# Shaping a minibinder against a PqqD family protein

How can a small protein grip a surface that mixes exposed strand backbone, oily side chains and positive charges? Backbone calls for hydrogen-bond partners, oily patches for a matching shape, and charges for compensation or access to water. This site, on a PqqD family protein from Thermoplasmata, poses all three problems.

Target sequence: MRVKSEKKGFKLEIDKNAKPIRTAEWYEEEGLIRLKVIKFEGRLGKWLCNTLNKPNHIIVNLDEMGSFIWKRCDGKTTIGEILDELKESMGERFEKEGMEPRSFFFLHMLRNQGFIVWREEE

Starting binder, 89 residues: QELAKAAEDGGYRTINLNFDGPYEFLERFLDMVEEFLKEAEEKGLNPEEKRKLLKERFIKFVKKQKKSEFADVVDFMPDFFADQLEELQ

Predicted starting complex, target first:
Amino acid sequence: MRVKSEKKGFKLEIDKNAKPIRTAEWYEEEGLIRLKVIKFEGRLGKWLCNTLNKPNHIIVNLDEMGSFIWKRCDGKTTIGEILDELKESMGERFEKEGMEPRSFFFLHMLRNQGFIVWREEE
Amino acid sequence: QELAKAAEDGGYRTINLNFDGPYEFLERFLDMVEEFLKEAEEKGLNPEEKRKLLKERFIKFVKKQKKSEFADVVDFMPDFFADQLEELQ
């Protein structure tokens, strides 16, 4: 993933034909997604001179928008299709609130954490 | 039952990953990078000095954000931003 450091020119590149697939254990509570994950110390923890500790068992709470996207990471829906559904749901707000780069960033963060992978199949 | 028992014994931490949180954190990160670049140019730093200063500023930035509404983002997704620093150099 690439980030350009222009003040208002931040851009992410993503393959809209990719089909994200959930790989983390999850459940739904009151319409919202909860992820059950085991977390280990990462590179930043090493930079901060933290010692590796026992695995942390974590519940990750997604909000409504995060849950919407997560439910569609079924390995059969492309990122482009997910964005189209958001655009239809939000109308003009989709572009006004910059939902495309926000959604790309959210998906990259999920992938970076190992909660999804994506297939670049058609 | 075993998951519920393990949660009681070890304590599951709860982290809120709001859709907008990571992106808002990214905007603050980019502001820090912009300020760093301005400082590095004003001081005429060579590439090695830039690398050391940027890493120092990023660590300080992260520690500051751990005391803010972005603490969960910092604790949860730190390696993504470290990778961004490497690409900026």
């Amino acid at each position: 993933m690439r980030v350009k450091s222009e003040k208002k020119g931040f851009k992410l590149e993503i393959d809209k034909n990719a089909k994200p697939i959930r790989t983390a254990e999850w459940y739904e509570e009151e319409g919202l997604i909860r992820l059950k994950v085991i977390k280990f110390e990462g590179r930043l923890g090493k930079w901060l001179c933290n010692t590796l500790n026992k695995p942390n068992h974590i519940i990750v709470n997604l909000d409504e928008m995060g849950s919407f996207i997560w439910k569609r990471c079924d390995g059969k829906t492309t990122i482009g299709e997910i964005l189209d559904e958001l655009k239809e749901s939000m109308g003009e707000r989709f572009e006004k609130e910059g939902m495309e780069p926000r959604s790309f960033f959210f998906l990259h963060m999920l992938r970076n954490q190992g909660f999804i992978v994506w297939r670049e199949e058609e | 039952q075993e998951l519920a028992k393990a949660a009681e014994d070890g304590g599951y931490r709860t982290i809120n990953l709001n859709f907008d949180g990571p992106y808002e954190f990214l905007e603050r990160f980019l502001d820090m990078v912009e300020e760093f670049l301005k400082e590095a140019e004003e001081k005429g730093l060579n590439p090695e000095e830039k690398r050391k200063l940027l890493k120092e500023r990023f660590i300080k930035f992260v520690k500051k954000q751990k005391k803010s509404e972005f603490a969960d983002v910092v604790d949860f997704m730190p390696d993504f931003f470290a990778d961004q620093l490497e690409e900026l150099q």

Every structure here is modelled, and each effect comes from comparing computed interfaces rather than from measurement. Mutations are always in the binder, and each variant is compared with the parent, the best design up to that point.

## F76T + M77T

What happens when two large hydrophobic residues at the end of helix 4 become threonine?

Prediction: The variant is computed to be unfavorable. Phe76 lies against target Val60, Gln113 and Phe115, and Met77 against target Met109. Thr76 retains only a backbone hydrogen bond to Gln113, Thr77 just grazes the target, and the binder shifts. Short, polar side chains probably cover this patch poorly, though the two effects cannot be separated.

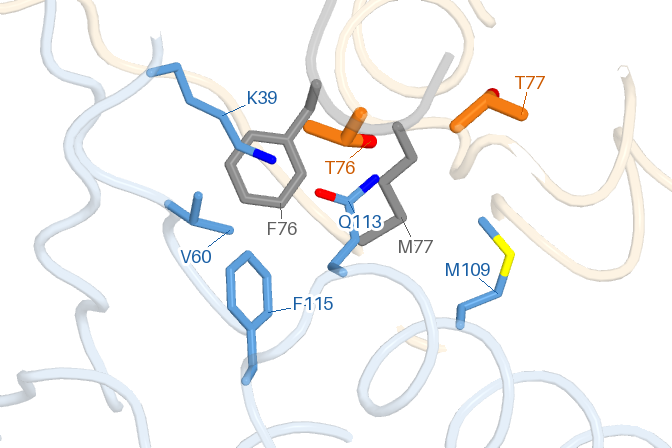
F76T + M77T near target Val60, Met109, Gln113 and Phe115, with old side chains gray, new ones orange and target residues blue. Throughout, dashed lines are the polar contacts of just the one model drawn; the text goes by what most predictions agree on, which may be fewer bonds.

## F58W + E87Y

How do larger aromatic side chains fare in helices 3 and 5?

Prediction: Both are predicted to be tolerated, leaving the parent in place. Phe58 rests against target Leu44 and Trp47, whereas Trp58 finds no lasting partner. Position 87 stays off the interface. The Phe58 contacts may therefore be dispensable.

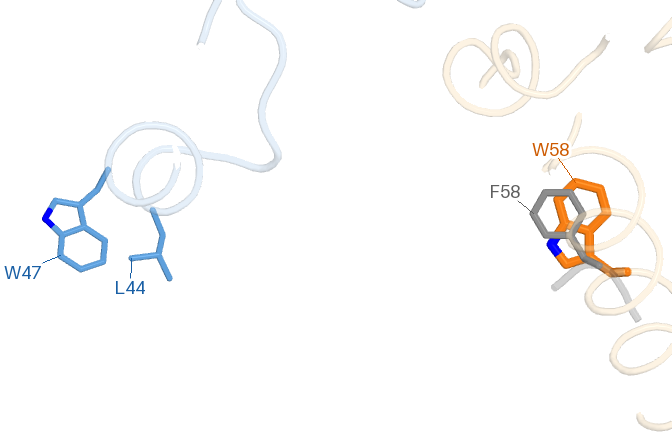
F58W beside target Leu44 and Trp47.

## L3P + Y23W

What follows from proline early in helix 1 and tryptophan in helix 2?

Prediction: This variant is predicted to bind more tightly and becomes the parent. Trp23 meets the same target residues as Tyr23: Pro101, Arg102 and Phe105. Its broader ring may cover them more fully. Pro3 also brushes target Tyr27, where Leu3 had no steady contact, so neither mutation can take sole credit.

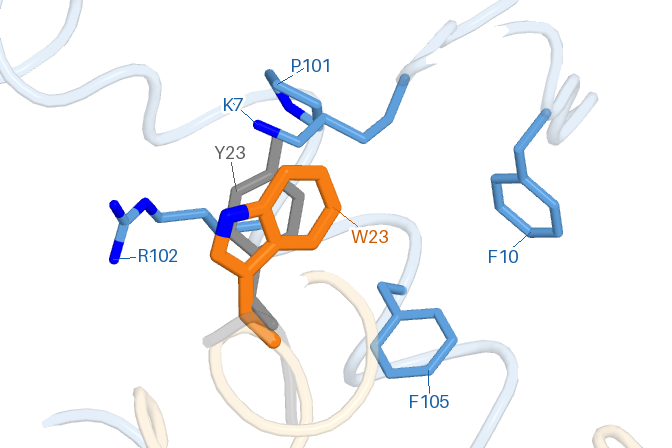
Y23W among target Phe10, Pro101, Arg102 and Phe105.

## E41D + E87Q

Does it matter if one glutamate shortens in helix 2 and another loses its charge in helix 5?

Prediction: The pair is computed to be neutral and is not kept. Neither position engages the target before or after, consistent with polar side chains that simply face water.

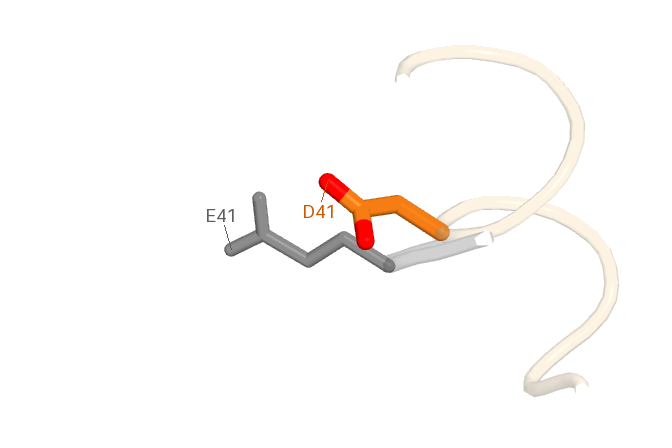
E41D, with no target residue close enough to be drawn.

## I15L + D79S

What comes of leucine in the binder's strand and serine in helix 5?

Prediction: The changes are predicted to be tolerated, with no gain over the parent. Leu15 loses the side-chain contacts of Ile15 with target Ile58 and Val60 but preserves the backbone hydrogen bonds to target Ile59 and Asn61. Ser79 trades a salt bridge with target Arg43 for a hydrogen bond to target Asn112. New contacts, including binder Tyr12 bonding to target His57, may offset the losses.

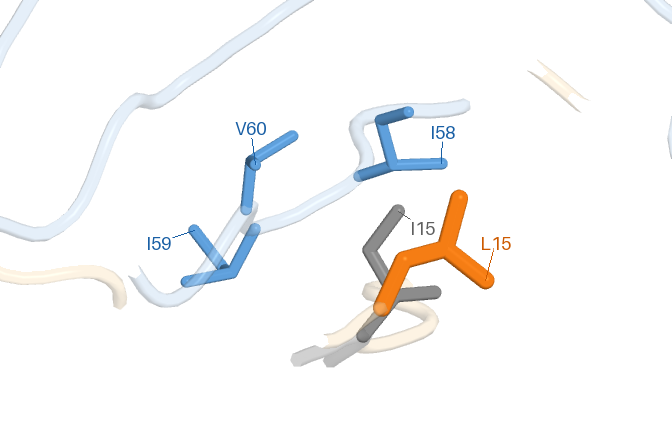
I15L alongside target Ile58, Ile59 and Val60.

## N18K + D31Q

How does the binder respond to a lysine in the loop after its strand and one less acid in helix 2?

Prediction: Predicted binding is about the same, so the parent stays. Asn18 lies against target Asp63, but Lys18 hardly reaches it, despite their opposite charges. Gln31 gives up the salt bridge between Asp31 and target Lys8. Exposed ion pairs often contribute little because water competes for both partners.

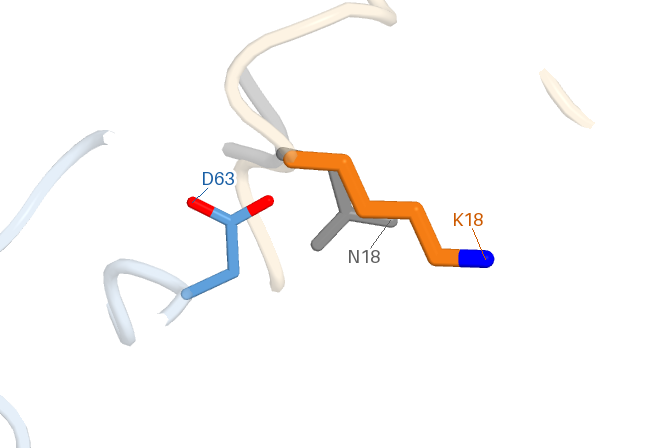
N18K near target Asp63.

## E34A + F76L

What is the effect of alanine in helix 2 together with leucine in helix 4?

Prediction: The combination is predicted to be advantageous and is carried forward. Phe76 contacts target Gln113 and Phe115; Leu76 keeps Phe115 and gains a backbone hydrogen bond to target Lys39. Unlike threonine, leucine remains fully hydrophobic, and its smaller bulk may let the backbone settle. Ala34 drops a faint contact with target Lys8 and could also contribute.

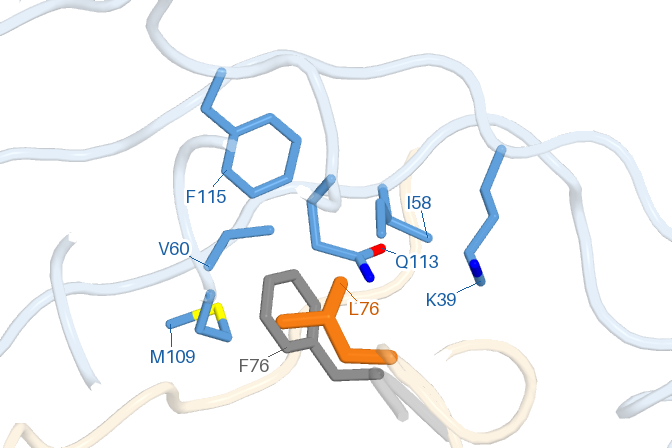
F76L among target Lys39, Val60, Gln113 and Phe115.

## D20Q + D83S

What if aspartates in helices 2 and 5 both become uncharged?

Prediction: The variant is predicted to bind more weakly and is set aside. Asp20 forms a salt bridge with target Arg102, whereas Gln20 only skims Glu97, Met99 and Arg102. Ser83 loses the marginal contact of Asp83 with target Arg43. The broken bridge is the likelier cause, although helix 3 also loses contacts with target Trp47 and Leu48.

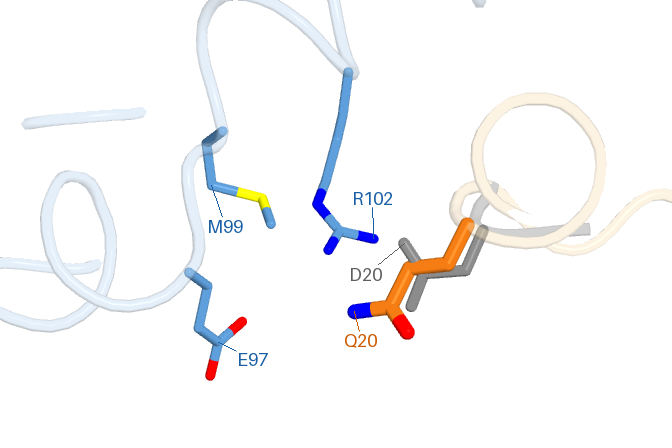
D20Q near target Glu97, Met99 and Arg102.

## L26M + F58R

How do methionine in helix 2 and arginine in helix 3 work together?

Prediction: They are computed to be unfavorable, and the parent stands. Met26 keeps the contacts of Leu26 with target Phe10 and Phe105 but loses target Lys7. Position 58 has no steady partner in either design, yet the binder shifts and its Lys55 leaves target Trp47. Arginine might disturb the binder's own packing; the contacts do not settle this.

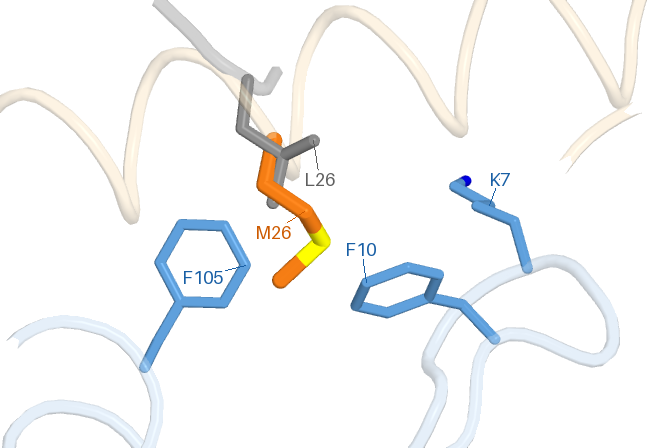
L26M beside target Lys7, Phe10 and Phe105.

## A4S + L26M

What does the same methionine do when paired with serine in helix 1?

Prediction: This pairing is predicted to be tolerated, without displacing the parent. Met26 again holds both target phenylalanines and loses Lys7. Ala4 only brushes target Glu25, while Ser4 hydrogen-bonds to it and pairs with the backbone of target Trp26. This points toward F58R as the previous variant's liability, unless Ser4 masks a cost of methionine.

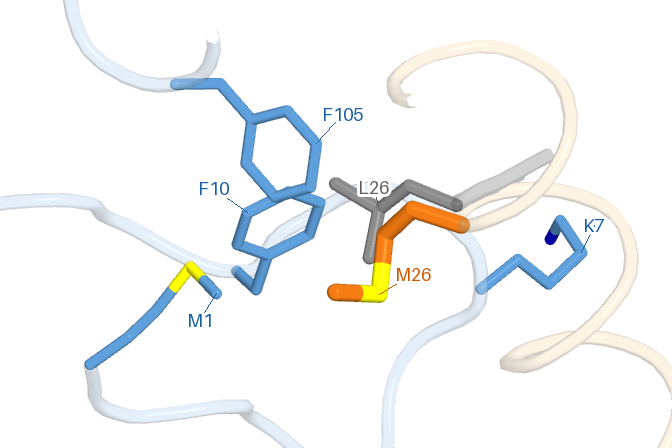
L26M with target Met1, Lys7, Phe10 and Phe105.

## D79N + A82E

What results from moving a negative charge one turn along helix 5?

Prediction: The move is computed to be neutral and is not adopted. Asn79 loses the contact of Asp79 with target Arg43. Glu82, unlike Ala82, reaches the target, lying against Gly45 and Trp47 and hydrogen-bonding to the backbone of Lys46, Trp47 and Leu48. Carboxylates suit exposed backbone NH groups, but the cost of shedding water, or the loss at position 79, may cancel the benefit.

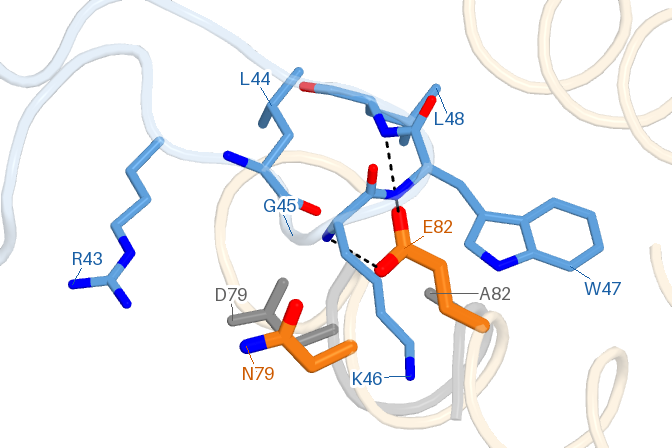
D79N + A82E along the target stretch from Arg43 to Leu48.

## P3S + I59V

Does replacing the helix 1 proline and trimming an isoleucine in helix 3 make a difference?

Prediction: Little change is expected in binding, and the parent remains. Ser3 loses the contact of Pro3 with target Tyr27, and position 59 switches from target Leu48 to Trp47. Proline thus looks nonessential, which indirectly supports Trp23 as the source of their shared gain.

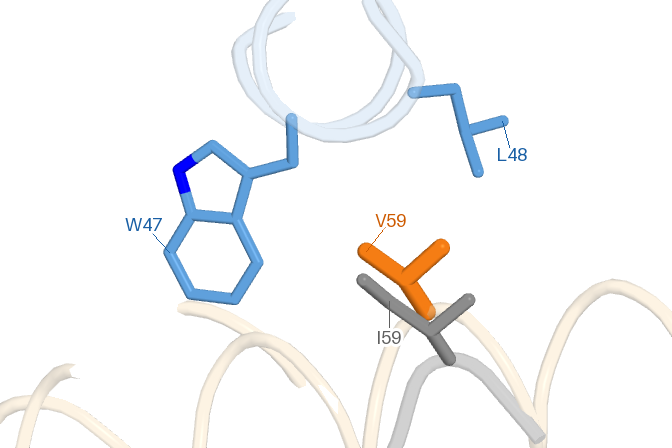
I59V near target Trp47 and Leu48.

## L26Y + F80L

What happens when helix 2 gains an aromatic ring and helix 5 loses one?

Prediction: The exchange is predicted to be damaging and is dropped. Tyr26 keeps target Phe105 but loses Lys7 and Phe10. Leu80 retains the partners of Phe80, target Phe105 and Asn112, and adds Met109, while binder Leu76 loses its bond to target Lys39. A rigid ring may fit position 26 poorly, but the smaller residue at 80 could also be responsible.

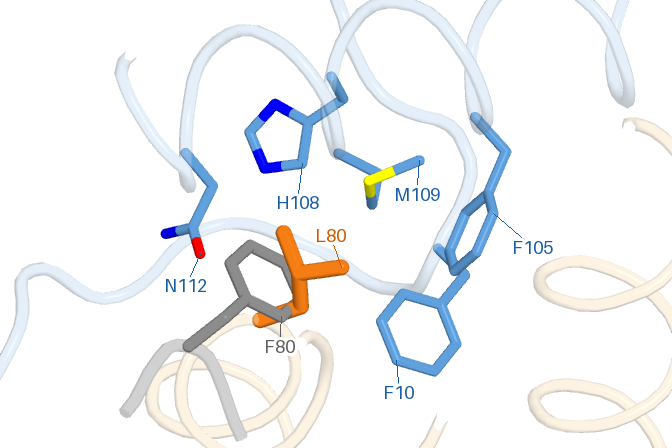
F80L among target Phe10, Phe105, Met109 and Asn112.

## T14R + L76Y

How do arginine in the strand and tyrosine in helix 4 fare?

Prediction: The variant is computed to be strongly unfavorable. Thr14 only grazes target Ile59 and Asn61; Arg14 engages both and forms a salt bridge with target Glu29, but approaches the like charge of target Arg34. Tyr76 contacts target Gln113 and Phe115 while losing the backbone bond to Lys39. Charge repulsion, a bulky polar ring, or both may explain the loss.

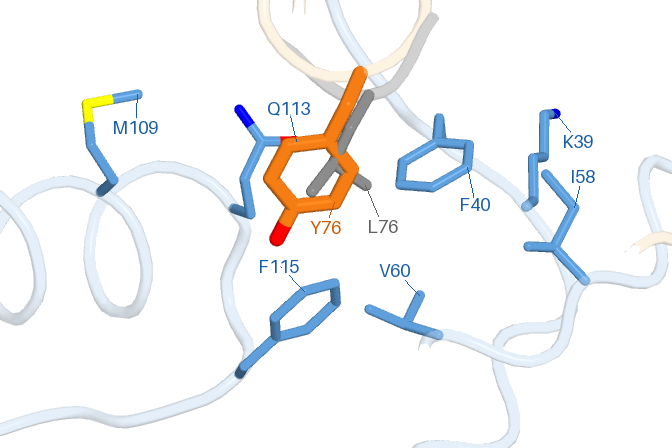
L76Y among target Lys39, Val60, Gln113 and Phe115.

## L17K + F80M

What follows from lysine at the strand's end and methionine in helix 5?

Prediction: This variant is predicted to bind far more weakly. No reliable bound arrangement emerges, so its contacts cannot be read. In the parent, Leu17 nestles against target Val60, Leu62 and Phe106, and Phe80 against target Phe105 and Asn112. Burying a charge in the oily Leu17 pocket is the likely problem, though F80M is not tested alone.

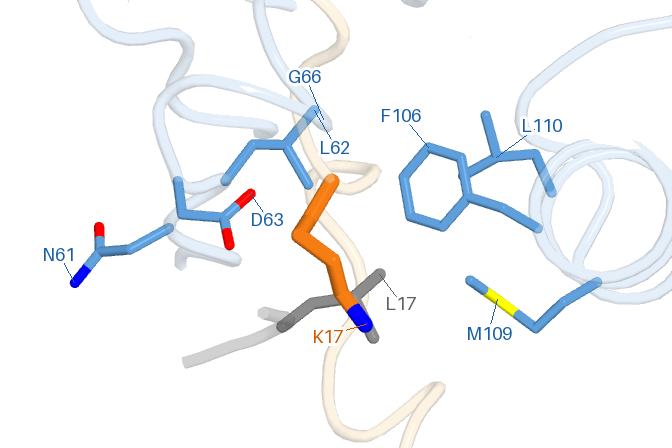
L17K laid onto the parent's pose, near target Leu62, Phe106 and Met109.

## L26R + L37Q

What if two leucines in helix 2 become polar?

Prediction: The result is computed to be favorable, making this the new parent. Arg26 loses target Lys7 but keeps Phe10 and Phe105; its flexible chain and flat, charged tip can suit aromatic rings. Binder Trp23 gains target Leu12, and binder Phe29 gains target Phe10. Position 37 has no steady target contact either way, but Gln37 could help indirectly.

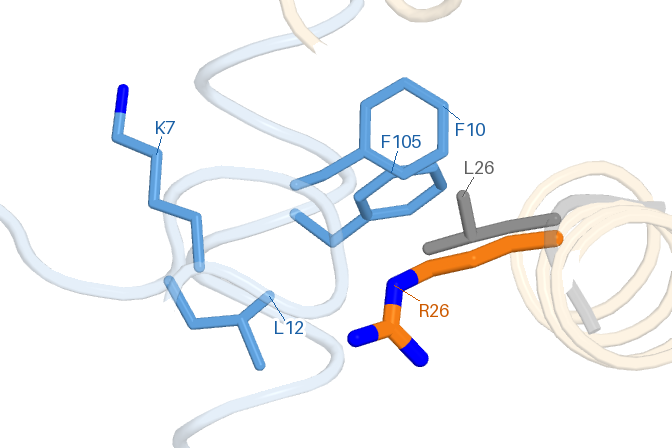
L26R near target Lys7, Phe10, Leu12 and Phe105.

## A4D + K50R

What is the effect of aspartate in helix 1 and arginine in helix 3?

Prediction: Both are predicted to be tolerated, and the parent is retained. Neither position holds the target before or after. Binder Leu85 gains a contact with target Trp47, without evident benefit.

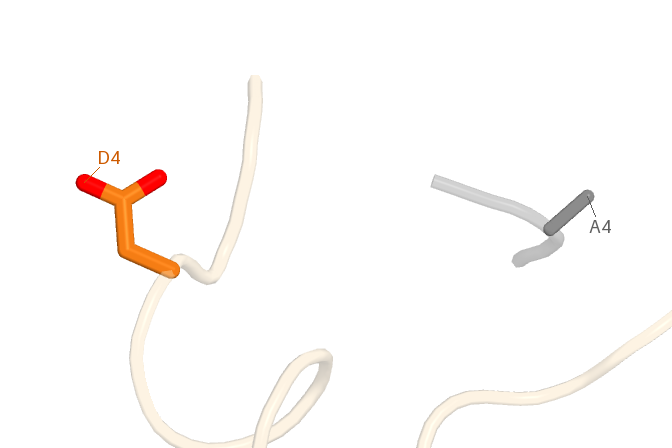
A4D, with the old binder laid onto the new pose and no target residue close enough to be drawn.

## The final design

The best design carries L3P + Y23W + E34A + F76L + L26R + L37Q. It is predicted to bind much more tightly than the start, with a confidently modelled interface.

Final sequence: QEPAKAAEDGGYRTINLNFDGPWEFRERFLDMVAEFQKEAEEKGLNPEEKRKLLKERFIKFVKKQKKSEFADVVDLMPDFFADQLEELQ

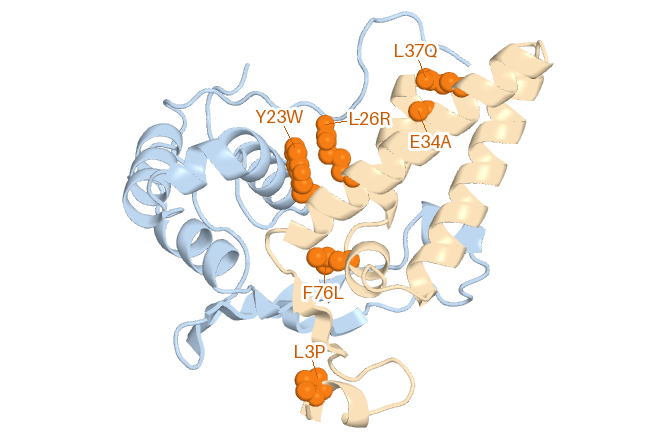
The final complex, with the target pale blue, the binder pale orange and side chains that differ from the start as orange spheres.

## What this target wants

The predictions favor a binder strand whose residues 13, 15 and 17 pair with the backbone of target His57, Ile59 and Asn61. Beside it, hydrophobic Leu17 fills the pocket at target Val60, Leu62 and Phe106. Phe19, never varied, reaches target Met65, Ile69, Met99 and Phe106.

Around target Phe10 and Phe105, the models favor a broad ring at binder position 23, phenylalanine at 80, and a nonaromatic chain at 26, with arginine in the best design. They also favor an acid at 20 facing target Arg102, and leucine at 76 near target Lys39 and Val60, with Met77 against target Met109.

Because mutations come in pairs, the warnings are inferences: avoid charge at binder position 17, threonines at 76 and 77, tyrosine at 26 or 76, and arginine at 14 or 58. Extra polar contacts at the rim bring no predicted gain here.